Researcher: The target is an SDR family NAD(P)-dependent oxidoreductase from Enterobacter hormaechei, possibly just one domain of it: MSHSERNIIITGAGSGIGAAAARAFSESGDRVHLFDLSQERLDDVAAQLKTVKTYQVDVTDAQRIRETIESIEKEVS

The starting binder is a nanobody: DVQLVESGGGLVQPGGSLRLSCAASGDTFGINIMGWYRQAPGKQRELVATIQKDGKIVYADSVKGRFTISRDNAKNTVYLQMNSLRPEDTAVYYCNAKVARPGGPLEPYWGQGTLVTVSS

This is the structural model for those sequences.
């Protein structure tokens, strides 16, 4: 009951608040999916987490974001 | 596919040292991050140390100053030098690699683990 597995998508995950959120959700046992334009910043955050997937995407590109979310939904459904 | 094989675990006295190795094989081109996690009996797996391809390193606070991570990118091998070992370091140590696939997400891969026992 207390360990429901969620898939949490975080945009701008390579910076400040996004990185802090990624850590918090990962520590609570959630699967986290991190979106950022910078692969370097994604790698920095991922280096601190156990299970994480990162996606190098332009978070200002609504169509690309939608496509990426749809691919995640198909994978986890 | 990436395969990870750990070695170097064993029984050691408190204050002693061990060196762990993890060799990656298979499709190793996209390995961005390698590192070590550990799991003590009854506890969750926790970060010990990670090292990125460009040399950036993260350590857990509990091991700073005692453990040193290093990486040989040409051999796709990561090492953990563990000094001043304590009984609370007793755990199964797991190698982890986070691998970027072309056009795909960065994904984690795990080894089978190597047991480190620190006891008098």
């Amino acid at each position: 009951m207390s360990h429901s597995e969620r898939n949490i998508i975080i945009t701008g995950a390579g910076s400040g608040i996004g990185a802090a959120a990624a850590r918090a959700f990962s520590e609570s046992g959630d699967r986290v999916h991190l979106f950022d334009l910078s692969q370097e910043r994604l790698d920095d955050v991922a280096a601190q987490l156990k299970t994480v997937k990162t996606y190098q995407v332009d978070v200002t590109d609504a169509q690309r974001i939608r496509e990426t979310i749809e691919s995640i939904e198909k994978e986890v459904s | 596919d990436v395969q990870l094989v750990e070695s170097g675990g064993g029984l050691v006295q408190p204050g002693g040292s061990l060196r762990l190795s993890c060799a990656a094989s298979g499709d190793t081109f996209g390995i961005n991050i390698m590192g070590w996690y550990r799991q003590a009996p009854g506890k969750q797996r926790e970060l010990v140390a990670t090292i990125q391809k460009d040399g950036k390193i993260v350590y857990a606070d509990s091991v700073k100053g005692r453990f040193t991570i290093s990486r040989d990118n040409a051999k796709n091998t990561v090492y953990l030098q563990m000094n001043s070992l304590r009984p609370e370091d007793t755990a199964v140590y797991y190698c982890n690699a986070k691998v970027a696939r072309p056009g795909g997400p960065l994904e984690p891969y795990w080894g089978q683990g190597t047991l480190v026992t620190v006891s008098s």

Where does it sit?

Modeller: On a target helix running from Q39 to Q48, the loop from L49 to T51, and the strand from V52 to Q56. The binder's CDR1 and CDR2 meet the helix, with its acidic E40, D43 and D44. Framework residues meet the loop, and CDR3 lies along the strand. Numbering is sequential along each chain, with no antibody scheme. All structures and outcomes here are computed, and none is measured in a lab. Each design is compared with the reference, the best so far.

Researcher: What do N32P and K98R do together?

Modeller: This design is predicted to bind more weakly. In the reference, binder N32 in CDR1 hydrogen-bonds to target D43, while binder K98 in CDR3 rests against target A46 and V52 and hydrogen-bonds to the L49 backbone. The variant has no reliable placement. Proline cannot donate a hydrogen bond and arginine has a broader tip than lysine, so either swap could be responsible.

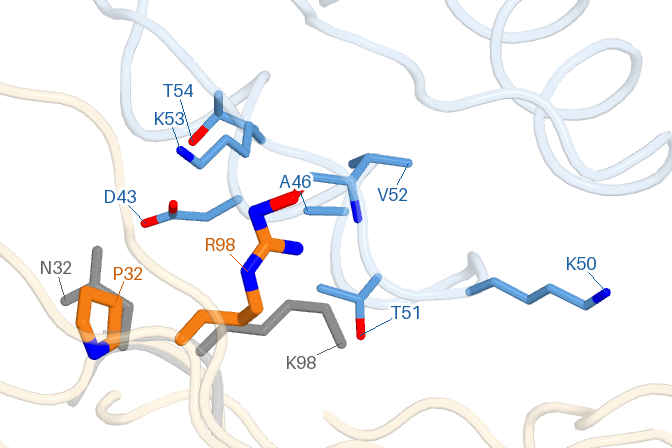
N32P and K98R near target D43, A46 and V52, with old side chains gray, new ones orange and target residues blue. The close-ups each come from a single predicted structure, whose polar contacts are dashed; only those that persist from model to model count as bonds in the text.

Researcher: And Q52Y, in CDR2?

Modeller: It is predicted to destabilize the complex. Binder Q52 lies against target D43 and hydrogen-bonds to D44. With tyrosine, the binder's position becomes uncertain. A large, rigid ring probably fits poorly where a flexible amide meets the helix.

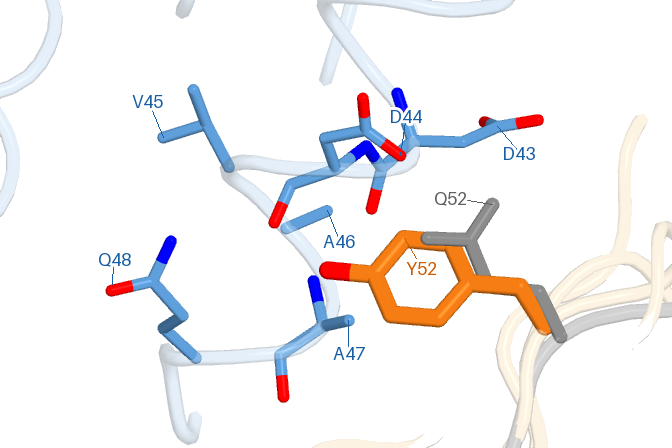
Q52Y laid onto the earlier design's pose, near target D43, D44 and A47.

Researcher: What happens with P105G, in CDR3?

Modeller: The design is predicted to bind much more tightly, and it becomes the reference. Binder P105 packs against target Y55, whereas the glycine makes a backbone hydrogen bond to target Q39. Binder R101 now takes up the packing on Y55 and hydrogen-bonds to the target's T54 backbone. Binder L47 also reaches target Q48, though binder L106 loses its packing on T54. Removing proline's ring plausibly lets the loop settle differently along the strand.

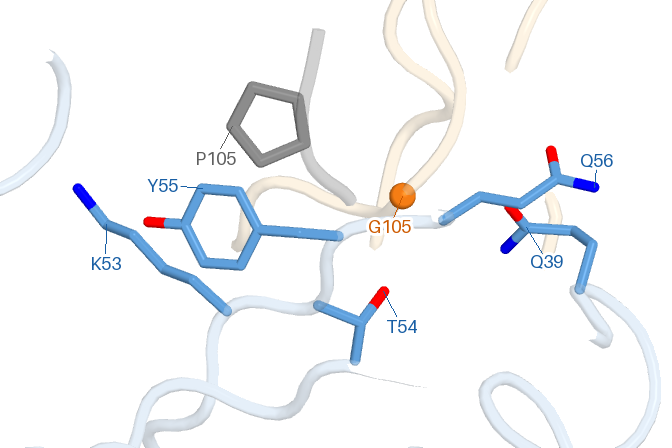
P105G with target Q39, T54, Y55 and Q56.

Researcher: How does A100R fare?

Modeller: It is predicted to stabilize the complex, so it is carried forward. Binder A100, in CDR3, has no lasting contact with the target. Arginine reaches the helix, forming a salt bridge with target D43 and both packing against and hydrogen-bonding to Q39. Its length and positive charge appear to suit this acidic surface.

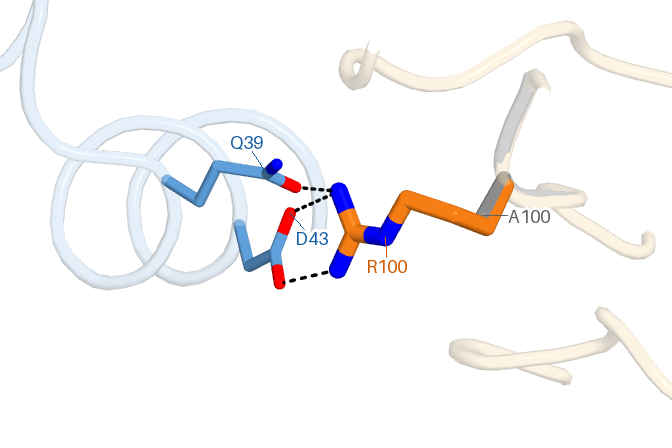
A100R with target Q39 and D43.

Researcher: What about R101G with G105Q?

Modeller: Weaker binding is predicted. Glycine at binder position 101 gives up the arginine's hydrogen bond to the target T54 backbone and its packing on Y55. Binder G105 only grazes the target in the current reference, and Q105 does lie against Y55. Elsewhere, binder L47 loses target Q48 and binder Q52 loses target A47. The glutamine may be a poor substitute for the arginine's contacts, but the two effects cannot be separated.

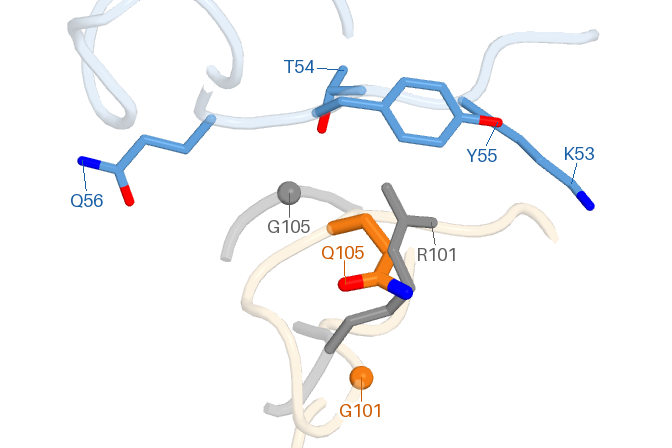
R101G and G105Q beside target T54, Y55 and Q56.

Researcher: And K56N together with G105W?

Modeller: The pair is predicted to destabilize the complex greatly. Binder K56, in CDR2, forms salt bridges with target E40 and D44, which neutral asparagine cannot do. Tryptophan adds a large ring where binder G105 just brushes the target. No dependable pose emerges, and lost charge, crowding or both could explain that.

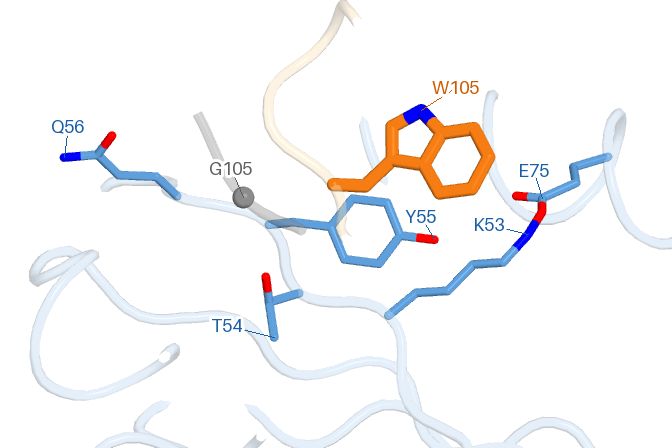
G105W near target K53, T54, Y55 and Q56.

Researcher: What does K98M do?

Modeller: Predicted binding is about unchanged, and the reference stays. Methionine lacks the hydrogen bond from binder K98 to the target L49 backbone, and it only skims A46 and V52. That suggests neither the lysine's charge nor its hydrogen bond is essential beside these nonpolar residues.

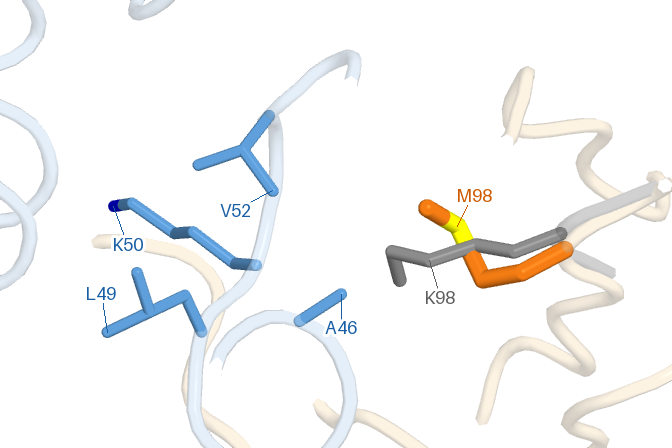
K98M with target A46, L49 and V52.

Researcher: And K98Y paired with G104N?

Modeller: This design is predicted to bind more tightly and takes over as the reference. Binder Y98 keeps the lysine's contacts, packing against target A46 and V52 and hydrogen-bonding to the L49 backbone. In CDR3, G104 hardly meets the target, while N104 packs against and hydrogen-bonds to target Q39 and Q56, linking helix and strand. Some contacts go: binder Q44 with target K50, binder L47 with target Q48, and binder P108 with target K53. Asparagine's amide is a natural partner for glutamines, but neither swap can be credited alone.

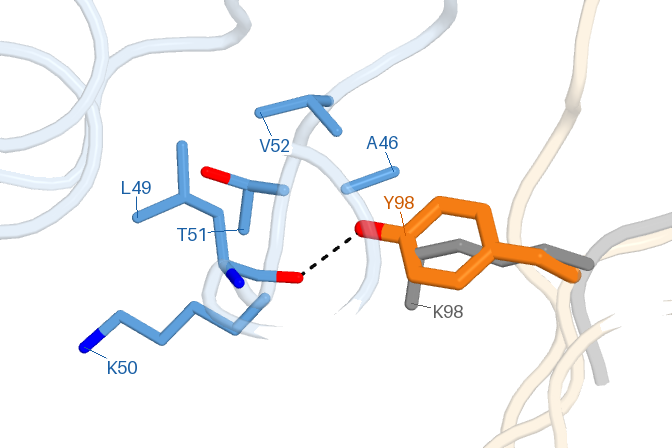
K98Y with target A46, L49 and V52.

Researcher: What is the effect of R100Y?

Modeller: Much weaker binding is predicted. Binder R100 lies against target Q39 and forms a salt bridge with D43, and with tyrosine the binder finds no convincing position. The ring offers bulk without charge, which suggests that arginine's value lies in its charge and flexible reach.

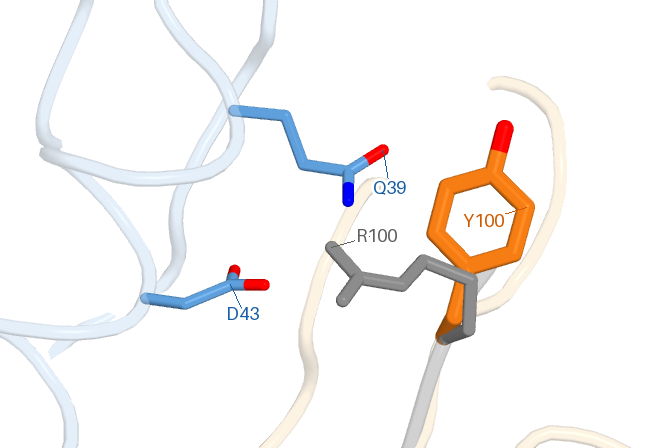
R100Y laid onto the earlier design's pose, beside target Q39 and D43.

Researcher: What about F29S with Q52R?

Modeller: They are predicted to destabilize the complex severely. Binder F29, in CDR1, makes no persistent target contact, though it could support its own loop. Arginine replaces binder Q52, which lies against target D43 and hydrogen-bonds to D44. The new pose is too uncertain to read, and this design alone cannot say which swap matters.

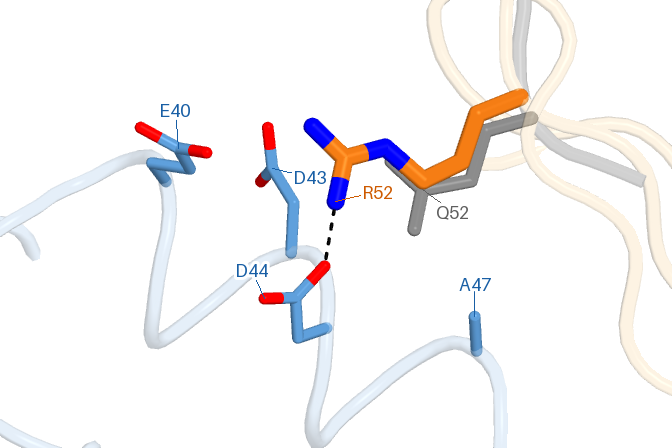
Q52R near target E40, D43, D44 and A47.

Researcher: And Q52R by itself?

Modeller: It too is predicted to bind far more weakly, again without a reliable pose, so the loss does not require F29S. A positive charge might seem ideal beside target D43 and D44, but binder K56 and R100 already pair with those acids. Since tyrosine also does poorly, the likely lesson is that this position has little room for anything larger than glutamine.

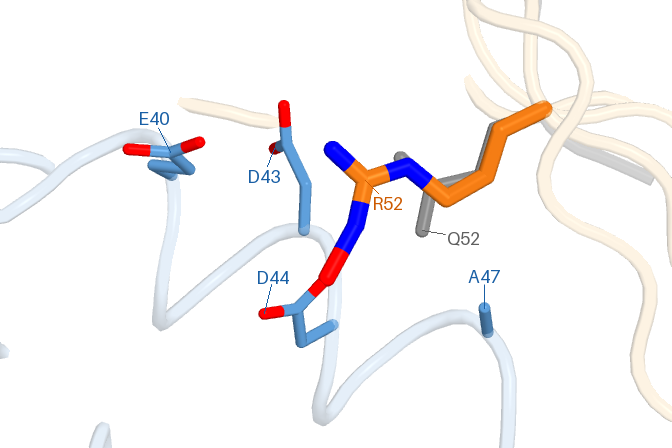
Q52R alone, with target E40, D43, D44 and A47.

Researcher: How do R100E and L106Q fare together?

Modeller: A large drop in binding is predicted, with no settled pose. Glutamate puts a negative charge where binder R100 pairs with target D43, so repulsion is likely. Binder L106, in CDR3, packs against target D43 and T54 in this reference and hydrogen-bonds to T54 through its backbone. Glutamine could keep the backbone bonds but is more polar than leucine. The share of each swap is unknown.

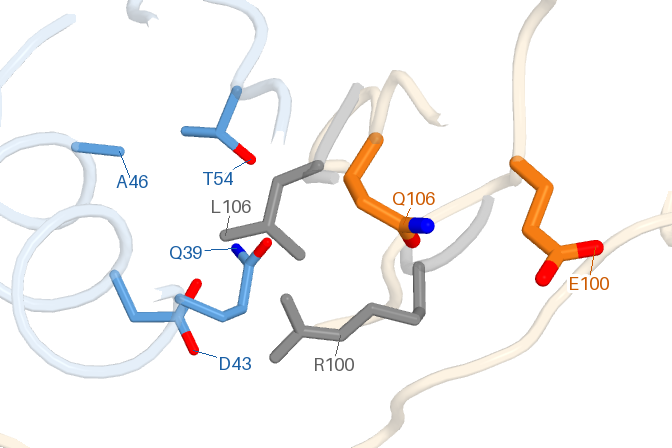
R100E and L106Q with target Q39, D43, A46 and T54.

Researcher: What does Y98W do?

Modeller: Tryptophan is predicted to destabilize the complex sharply. Binder Y98 fits against target A46 and V52 and hydrogen-bonds to the L49 backbone, while the variant cannot be placed with confidence. Methionine does about as well as lysine without that bond, so the wider double ring is the more probable problem.

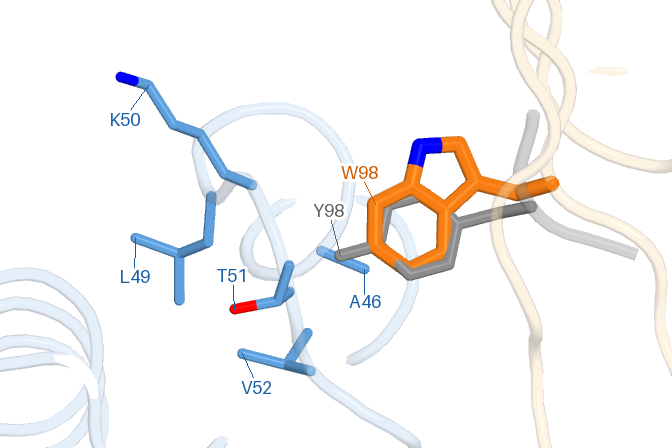
Y98W with target A46, L49 and V52.

Researcher: And the binder swaps K53G and P108S?

Modeller: Together they are predicted to bind much more weakly. Binder K53, in CDR2, has no regular target contact, while binder P108, in CDR3, packs against target V52. The variant's placement is unclear. Both swaps could loosen their loops, and serine also removes a nonpolar surface.

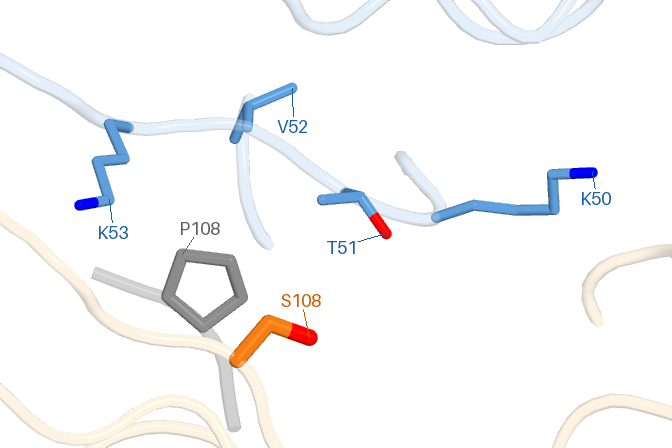
P108S near target K50, T51, V52 and K53.

Researcher: What about P108S alone?

Modeller: Much weaker binding is again predicted, with no trustworthy pose. This swap is enough for a large loss, which leaves the effect of K53G unknown. The ring of binder P108 probably both covers target V52 and holds the end of CDR3 in shape, and small, polar serine does neither well.

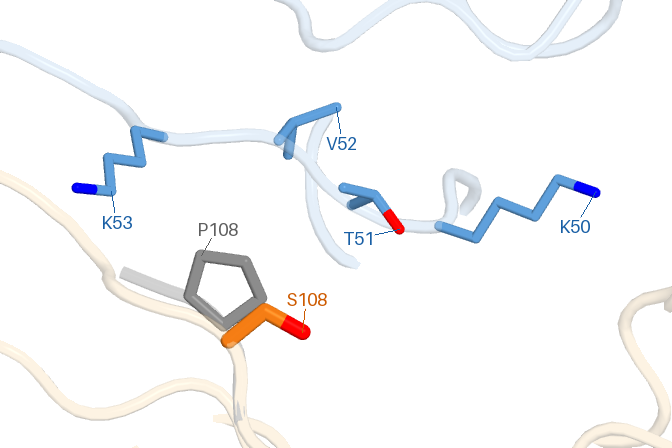
P108S alone, with target K50, T51, V52 and K53.

Researcher: And G105Y?

Modeller: It is predicted to destabilize the complex heavily. Binder G105 only lightly touches target T54 and Y55, and tyrosine leaves no well-defined pose. Glycine outperforms proline here too, and the designs carrying glutamine or tryptophan lose ground, although each includes another swap. The loop seems to need glycine's small size or backbone freedom.

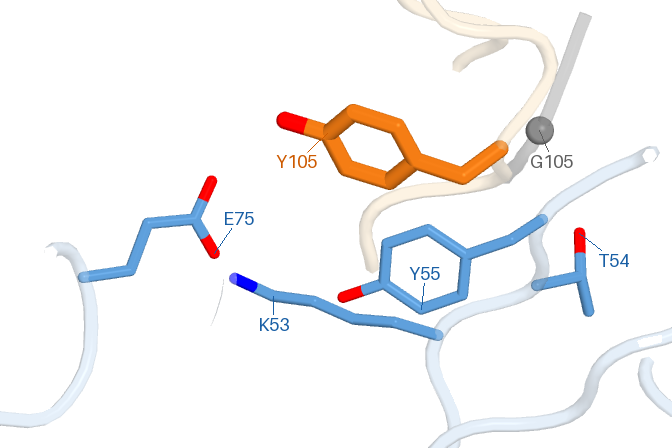
G105Y laid onto the earlier design's pose, near target K53, T54 and Y55.

Researcher: Which design comes out best overall?

Modeller: The one carrying K98Y, A100R, G104N and P105G, all in CDR3: DVQLVESGGGLVQPGGSLRLSCAASGDTFGINIMGWYRQAPGKQRELVATIQKDGKIVYADSVKGRFTISRDNAKNTVYLQMNSLRPEDTAVYYCNAYVRRPGNGLEPYWGQGTLVTVSS

It is predicted to bind much more tightly than the starting nanobody, though confidence in its modelled interface is only moderate.

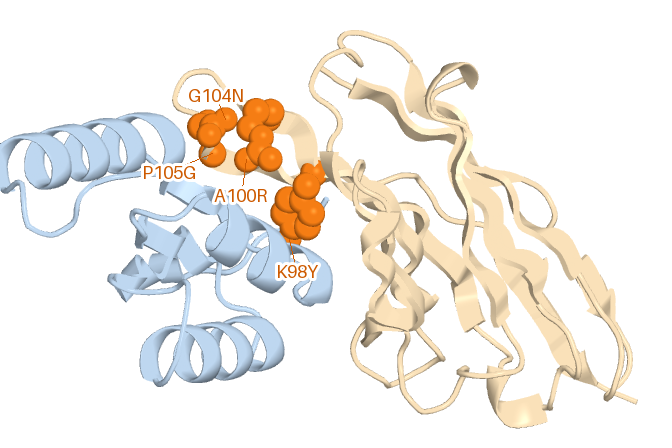
The whole final complex, with the target pale blue, the binder pale orange and the side chains that differ from the start as orange spheres.

Researcher: So what does this target want from a binder?

Modeller: Along the helix, the predictions favor arginine at binder position 100, reaching target D43, and glutamine at 52, bonding to target D44. Binder K56 adds salt bridges to target E40 and D44, though its contribution is not isolated.

Near target A46 and V52, they favor proline at binder position 108 and accept lysine, methionine or tyrosine at 98. Along the strand, they favor glycine at 105, with binder R101 and L106 engaging target T54, and binder N104, which arrives with Y98, linking target Q39 and Q56. Binder I33, Y37, R45, T50, V58, E107 and W110 complete the modelled interface but are never varied.

The predictions argue against tyrosine or arginine at binder position 52, tryptophan at 98, losing the positive charge at 100, proline or bulky rings at 105, and serine at 108.